# Fitting a nanobody to a PTS EIIA domain

A surface that mixes oily and polar groups poses a chemical problem: a binder must cover the former while replacing the hydrogen bonds that the latter make with water. The site on this target, a PTS EIIA type-2 domain-containing protein from Lacticaseibacillus, presents such a mixture across helices and loops.

Target sequence: MLATYTNLNAISTNQDYSTASTALHAAGTLLERGGFSNPAYTDAILDNYQHNGAYFVIAPGIALPHARPIGVLKSGISILTLKTPLDFGNTANGPADLIVALAATGNNDHLALLSQLVTTLSDRWRYQQLVAAESAAALYQLLE

Starting nanobody: EVQLVESGGGLVQAGGSLRLSCVASGIDSNIDAMAWYRQPPGNERDWVATIIEDLILYADSVKGRFTVSRDNAKNTLYLQMNSLEPEDTATYYCWDLVEFIWGQGTLVTVSS

A model of the two together, with the target as the first chain:
Amino acid sequence: MLATYTNLNAISTNQDYSTASTALHAAGTLLERGGFSNPAYTDAILDNYQHNGAYFVIAPGIALPHARPIGVLKSGISILTLKTPLDFGNTANGPADLIVALAATGNNDHLALLSQLVTTLSDRWRYQQLVAAESAAALYQLLE
Amino acid sequence: EVQLVESGGGLVQAGGSLRLSCVASGIDSNIDAMAWYRQPPGNERDWVATIIEDLILYADSVKGRFTVSRDNAKNTLYLQMNSLEPEDTATYYCWDLVEFIWGQGTLVTVSS
């Protein structure tokens, strides 16, 4: 269950950001608040965006920012939902309002988290429930 | 270090088919979490398809025409492109979602 990979400190709902970089920074900071990473990992996520573009927008509405595990303390995810979908620059998928940053301590954990996230979030009903959640507590209950 | 090399591009008539290959090499390289992107002339890279283990996702513009598969023995990712249209003209890249590495690209030109 995805609930085992996150906690209330790593979830923030109904936020607004004016730029892609500020939203990614917030998603990385949520990982830090959840105990999954330190600021070096947040920097790594932003560097990946700068160098590789919006590779992490994997479906309409959904972004999965991630990086090599510099500054990862344990495997887990942060969850950030936006009031207004934000354009990261992925033309085929468009803007995203569900941002799930993932931290993994090695490549096997990386693949496992990616697989579970994409499988779960590819369900459009599930995605809609998550972005509609009005609080971190409400969102966390949907992951159980 | 992981490296990705695409091949199989070329000139094809509209309605035709091509199969692109992406060979991954390097110690402990694998192709379990990969994507295809394309860059039309004068435009930015655009997502085509993603494969993560057994899950495959396609962009709406290619659904039903393109198929992703892989051969683990050859450490090779494939993109089968059928019913090609001039709008499919682009340089095609493979992308490793875990190692964050792009290939060099292979050009596909679809003539009317």

All structures here are predicted, and every effect on binding is computed from them rather than measured. Residues are numbered sequentially along each chain, not by an antibody convention. Each candidate is built on the running best and compared with it.

## 1. W95S

W95S, in CDR3, is predicted to weaken binding sharply. The tryptophan rests against target N52 and Y55, whereas serine makes no lasting contact. Binder W102 picks up packing on target N52, but this apparently cannot substitute for the broad indole ring.

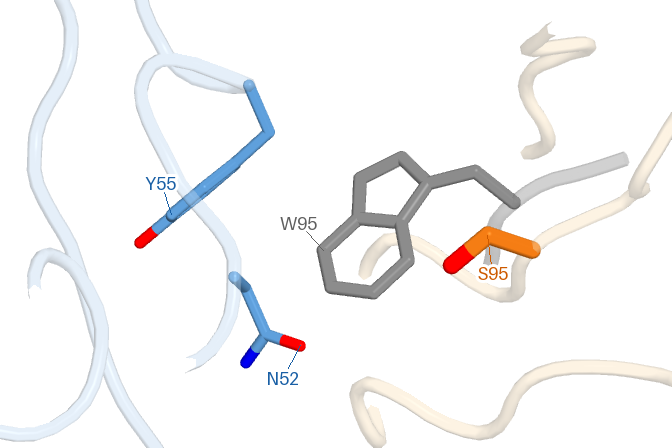
W95S beside target N52 and Y55, with the old side chain gray, the new one orange and target residues blue. Only one of the repeated predictions is pictured each time, with dashes for its possible hydrogen bonds; the discussion ignores those that don't recur across predictions.

## 2. F100E

With F100E, also in CDR3, predicted affinity falls steeply. The phenylalanine nestles among target N48, Y55, H66, A67, R68 and H110. Glutamate forms hydrogen bonds to N48, H66 and the A67 backbone, but gives up Y55, R68 and H110. The new bonds probably fail to repay the lost ring packing and the cost of shielding a charge from water.

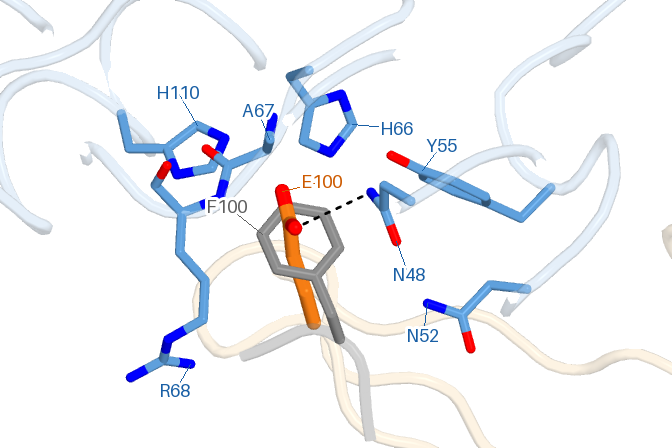
F100E with target N48, Y55, H66, A67, R68 and H110.

## 3. L57R

The CDR2 replacement L57R leaves predicted affinity about level. Leucine lies against target V118; arginine instead touches A59 and hydrogen-bonds to N93 and the I58 backbone. Trading helix packing for loop contacts seems an even exchange, and the starting design remains the running best.

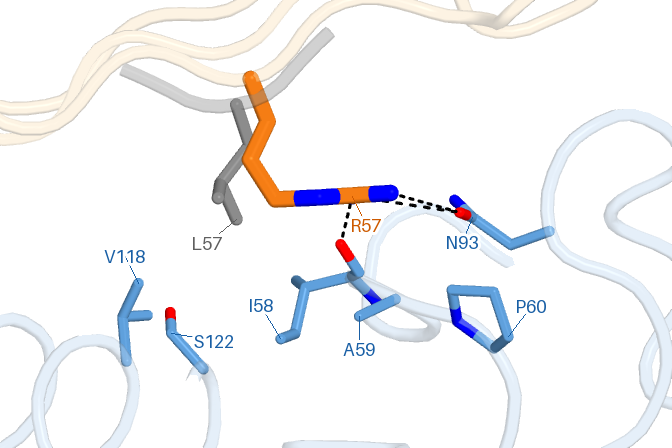
L57R with target I58, A59, N93 and V118.

## 4. L57Q

L57Q comes out far behind in the prediction. Glutamine also abandons target V118 and bonds to the I58 backbone, but lacks arginine's other contacts. Elsewhere, binder D46 and W102 lose hydrogen bonds to target A92 and N52, suggesting that the disturbance spreads across the interface.

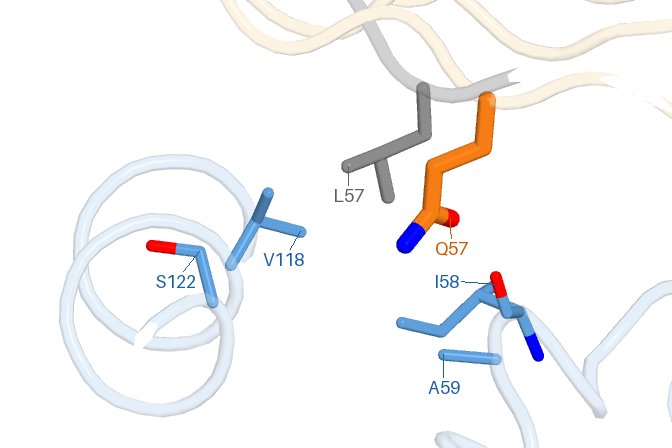
L57Q with target I58, A59 and V118.

## 5. E53N

Predicted binding is essentially unchanged by E53N in CDR2. Asparagine keeps the packing on target L111 but drops the hydrogen bond to S115. That bond may be worth little, as is common when water can take its place. The running best keeps E53.

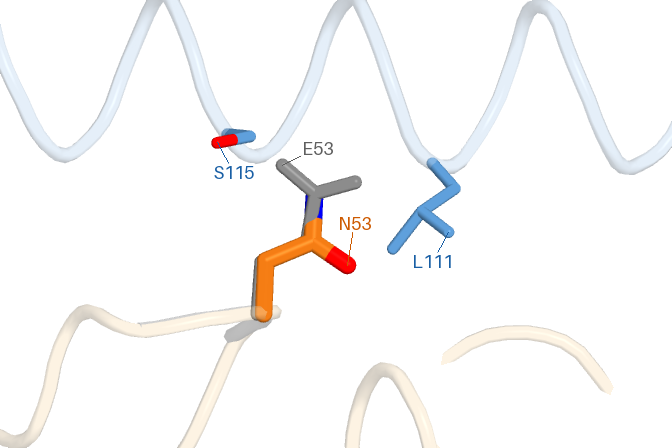
E53N with target L111 and S115.

## 6. V98I

V98I, in CDR3, is predicted to strengthen binding. Valine touches target N107, and isoleucine, one carbon larger, reaches H110 as well. The closer fit against this helix plausibly outweighs a lost hydrogen bond between binder Y37 and the target Y55 backbone. This candidate becomes the running best.

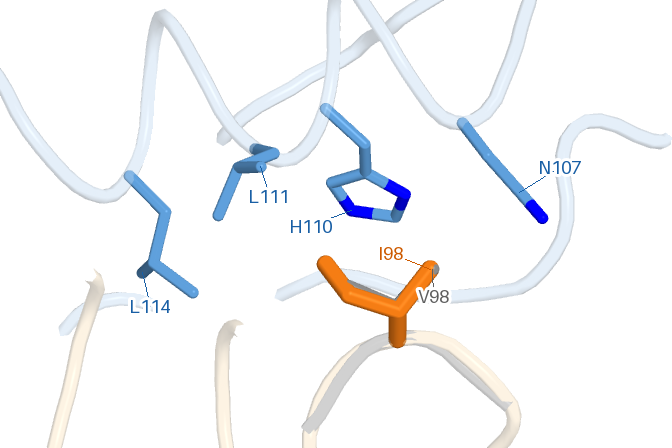
V98I with target N107, H110, L111 and L114.

## 7. F100A

F100A brings a large drop in predicted affinity. Alanine keeps none of the ring's contacts around target Y55 and H66. Since it introduces no charge, the result suggests that the ring's packing matters in its own right.

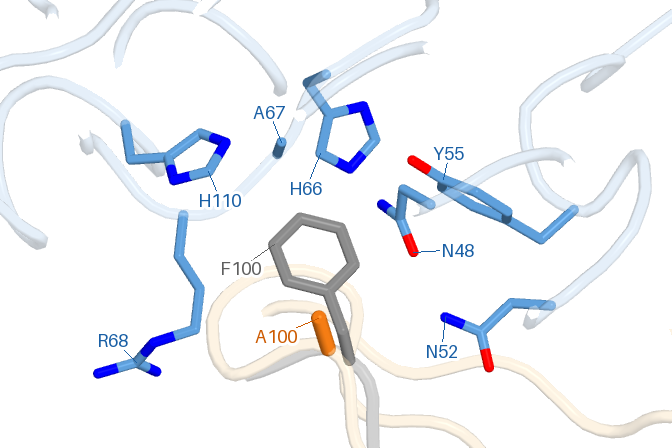
F100A with target N48, Y55, H66, A67, R68 and H110.

## 8. L57F

L57F is predicted to weaken binding. In the running best, L57 only grazes target I58, V118 and S122. Phenylalanine settles against V118 and S122, and binder L55 gains target T119. These added contacts do not explain the decline.

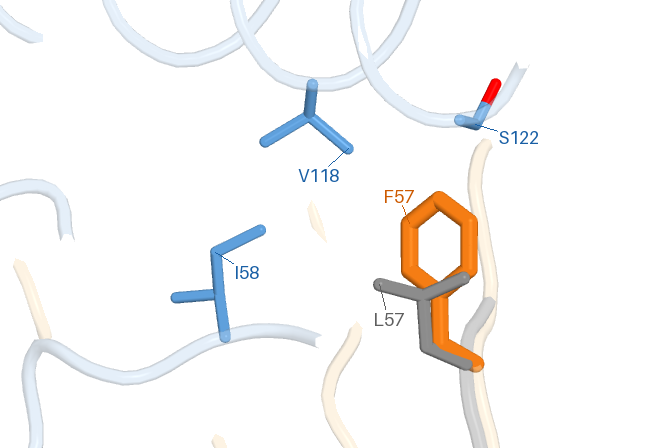
L57F with target I58, V118 and S122.

## 9. W95S and F100Y

Together, W95S and F100Y come out far behind in the prediction. Serine again loses target N52 and Y55. Tyrosine retains N48, Y55 and H66, but not A67, R68 or H110. Because W95S is already very costly alone, the effect of the added hydroxyl remains uncertain.

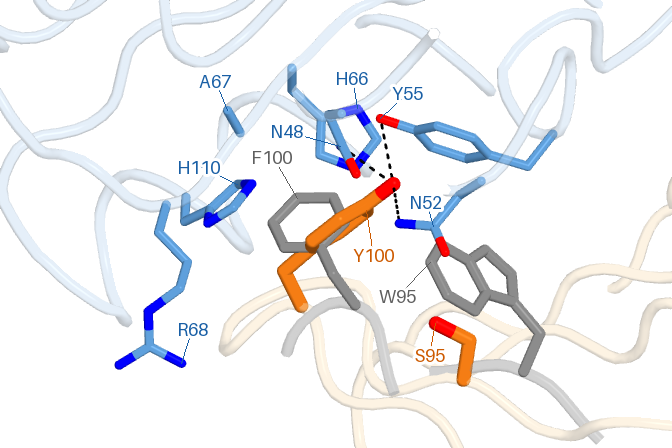
W95S and F100Y with target N48, N52, Y55, H66 and R68.

## 10. E53D and L55G

Predicted affinity falls heavily with the CDR2 pair E53D and L55G. Aspartate preserves the L111 contact and S115 hydrogen bond on the target, and adds packing on S115. Glycine loses target V118 and may loosen the binder loop. That makes L55G the likelier cause, although neither replacement is tested alone.

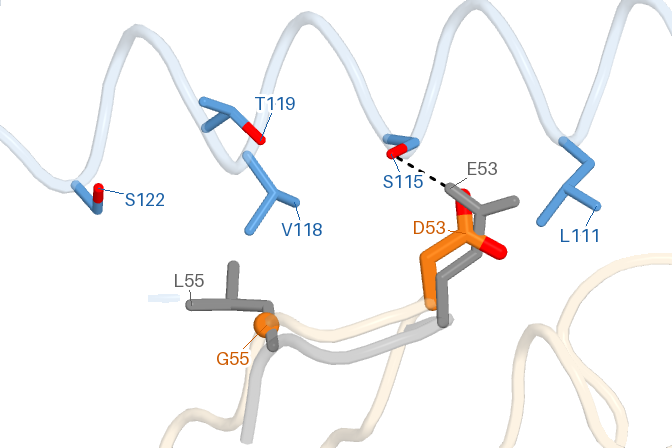
E53D and L55G with target L111, S115 and V118.

## 11. I52V

The CDR2 replacement I52V lowers predicted affinity. Isoleucine spans target L114, S115 and V118, while valine falls short of V118. Removing a single carbon probably leaves this largely hydrophobic helix face less well covered.

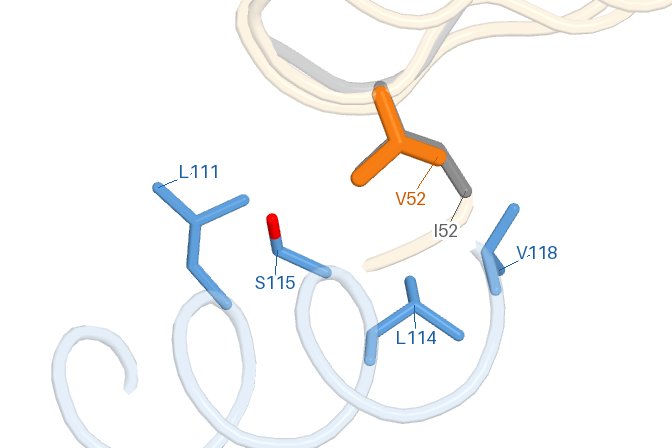
I52V with target L114, S115 and V118.

## 12. A33M

A33M, in CDR1, is predicted to weaken binding greatly. Alanine only brushes target L111 and L114, and methionine presses against both. However, binder D32 loses target L111, I98 loses H110, and D46 loses its hydrogen bond to A92. The longer side chain seems to displace its neighbours despite its suitable hydrophobic chemistry.

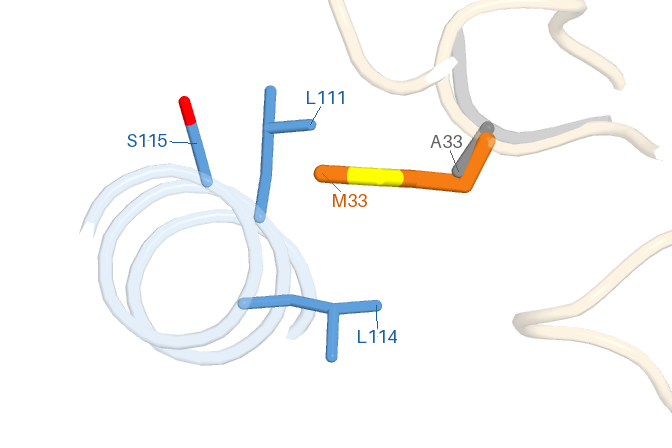
A33M with target L111, L114 and S115.

## 13. I98Y

With I98Y, the candidate falls far behind in the prediction. Tyrosine touches target N107 and H110, as isoleucine does, but binder E99 loses its hydrogen bond to N107 and F100 loses H110. This position appears to have room for one carbon more than valine, but not for a phenol ring.

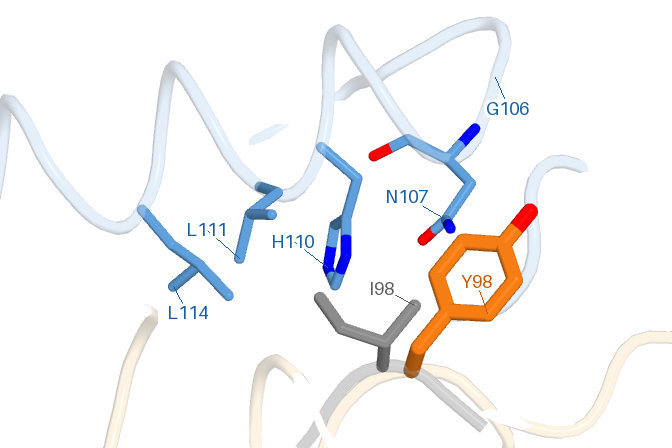
I98Y with target N107, H110 and L111.

## 14. L55T and L97F

Predicted affinity rises with L55T in CDR2 and L97F in CDR3. Threonine keeps leucine's contact with target V118. Phenylalanine trades target L114 for Y55 and I58, while its backbone still hydrogen-bonds to H66. Binder I98 gains target L111, though I52 loses V118 and E99 loses its bond to N107.

The new ring packing is an attractive explanation, but the two replacements cannot be credited separately. Both join I98 in the running best.

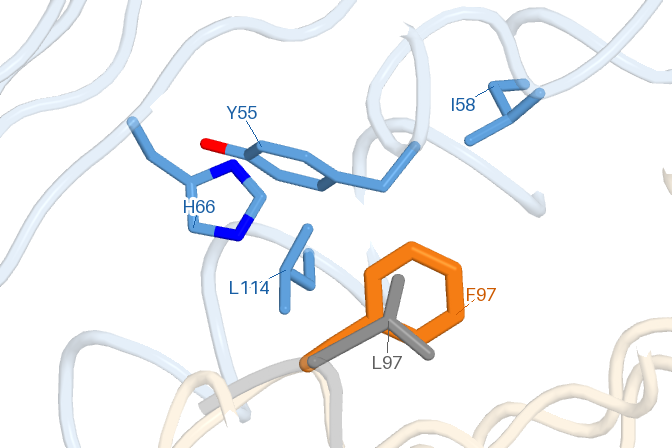
L97F with target Y55, I58, H66 and L114.

## 15. L57T and F97W

L57T and F97W together are predicted to weaken binding severely. Threonine, like leucine, makes only glancing contact near target V118 and S122. Tryptophan packs against target Y55, I58, H66 and L114, but the backbone hydrogen bond to H66 disappears, as does the salt bridge from binder E99 to target R68. The larger ring may shift CDR3, although L57T could also contribute.

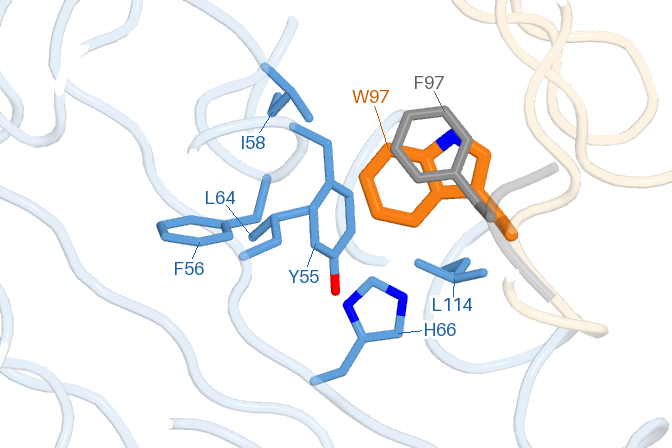
F97W with target Y55, I58, H66 and L114.

## The resulting design

The best design overall is candidate 14, carrying L55T, L97F and V98I. It comes out far ahead of the starting nanobody in the prediction, and its interface is modelled with confidence.

Final nanobody: EVQLVESGGGLVQAGGSLRLSCVASGIDSNIDAMAWYRQPPGNERDWVATIIEDTILYADSVKGRFTVSRDNAKNTLYLQMNSLEPEDTATYYCWDFIEFIWGQGTLVTVSS

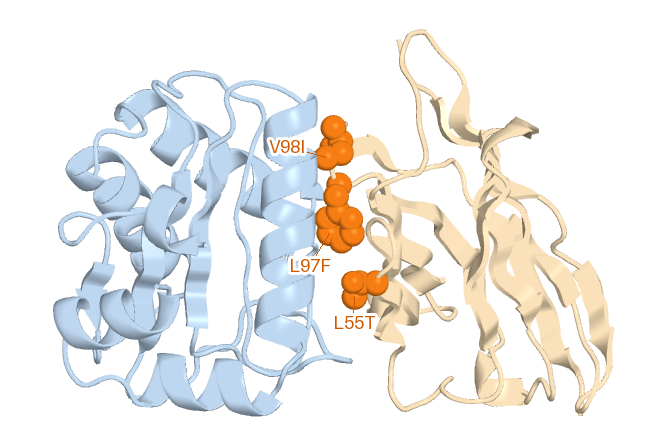
The final complex, with the target pale blue, the binder pale orange and side chains that differ from the start as orange spheres.

## What this target wants

The predictions favor an aromatic CDR3 gathered around target Y55, with tryptophan at binder position 95 and phenylalanine at 100. Phenylalanine also suits position 97, at least alongside T55. The best design anchors this loop through the F97 backbone bond to target H66 and the E99 salt bridge to R68, while framework D46 and W47 hold the target loop at A92 and N93.

Along the target helix from N107 to V118, the predictions favor medium-sized aliphatic side chains, with isoleucine at binder positions 52 and 98. Position 55 is best left with a side chain that reaches target V118, and position 33 with alanine. Position 53 accepts glutamate or asparagine, and position 57 accepts leucine or arginine, but not glutamine or phenylalanine.

The changes to avoid are removing the rings at 95 or 100 and adding bulk such as methionine at 33, tyrosine at 98 or, less certainly, tryptophan at 97. In these predictions, extra contact tends to pay only when the surrounding interface stays largely in place.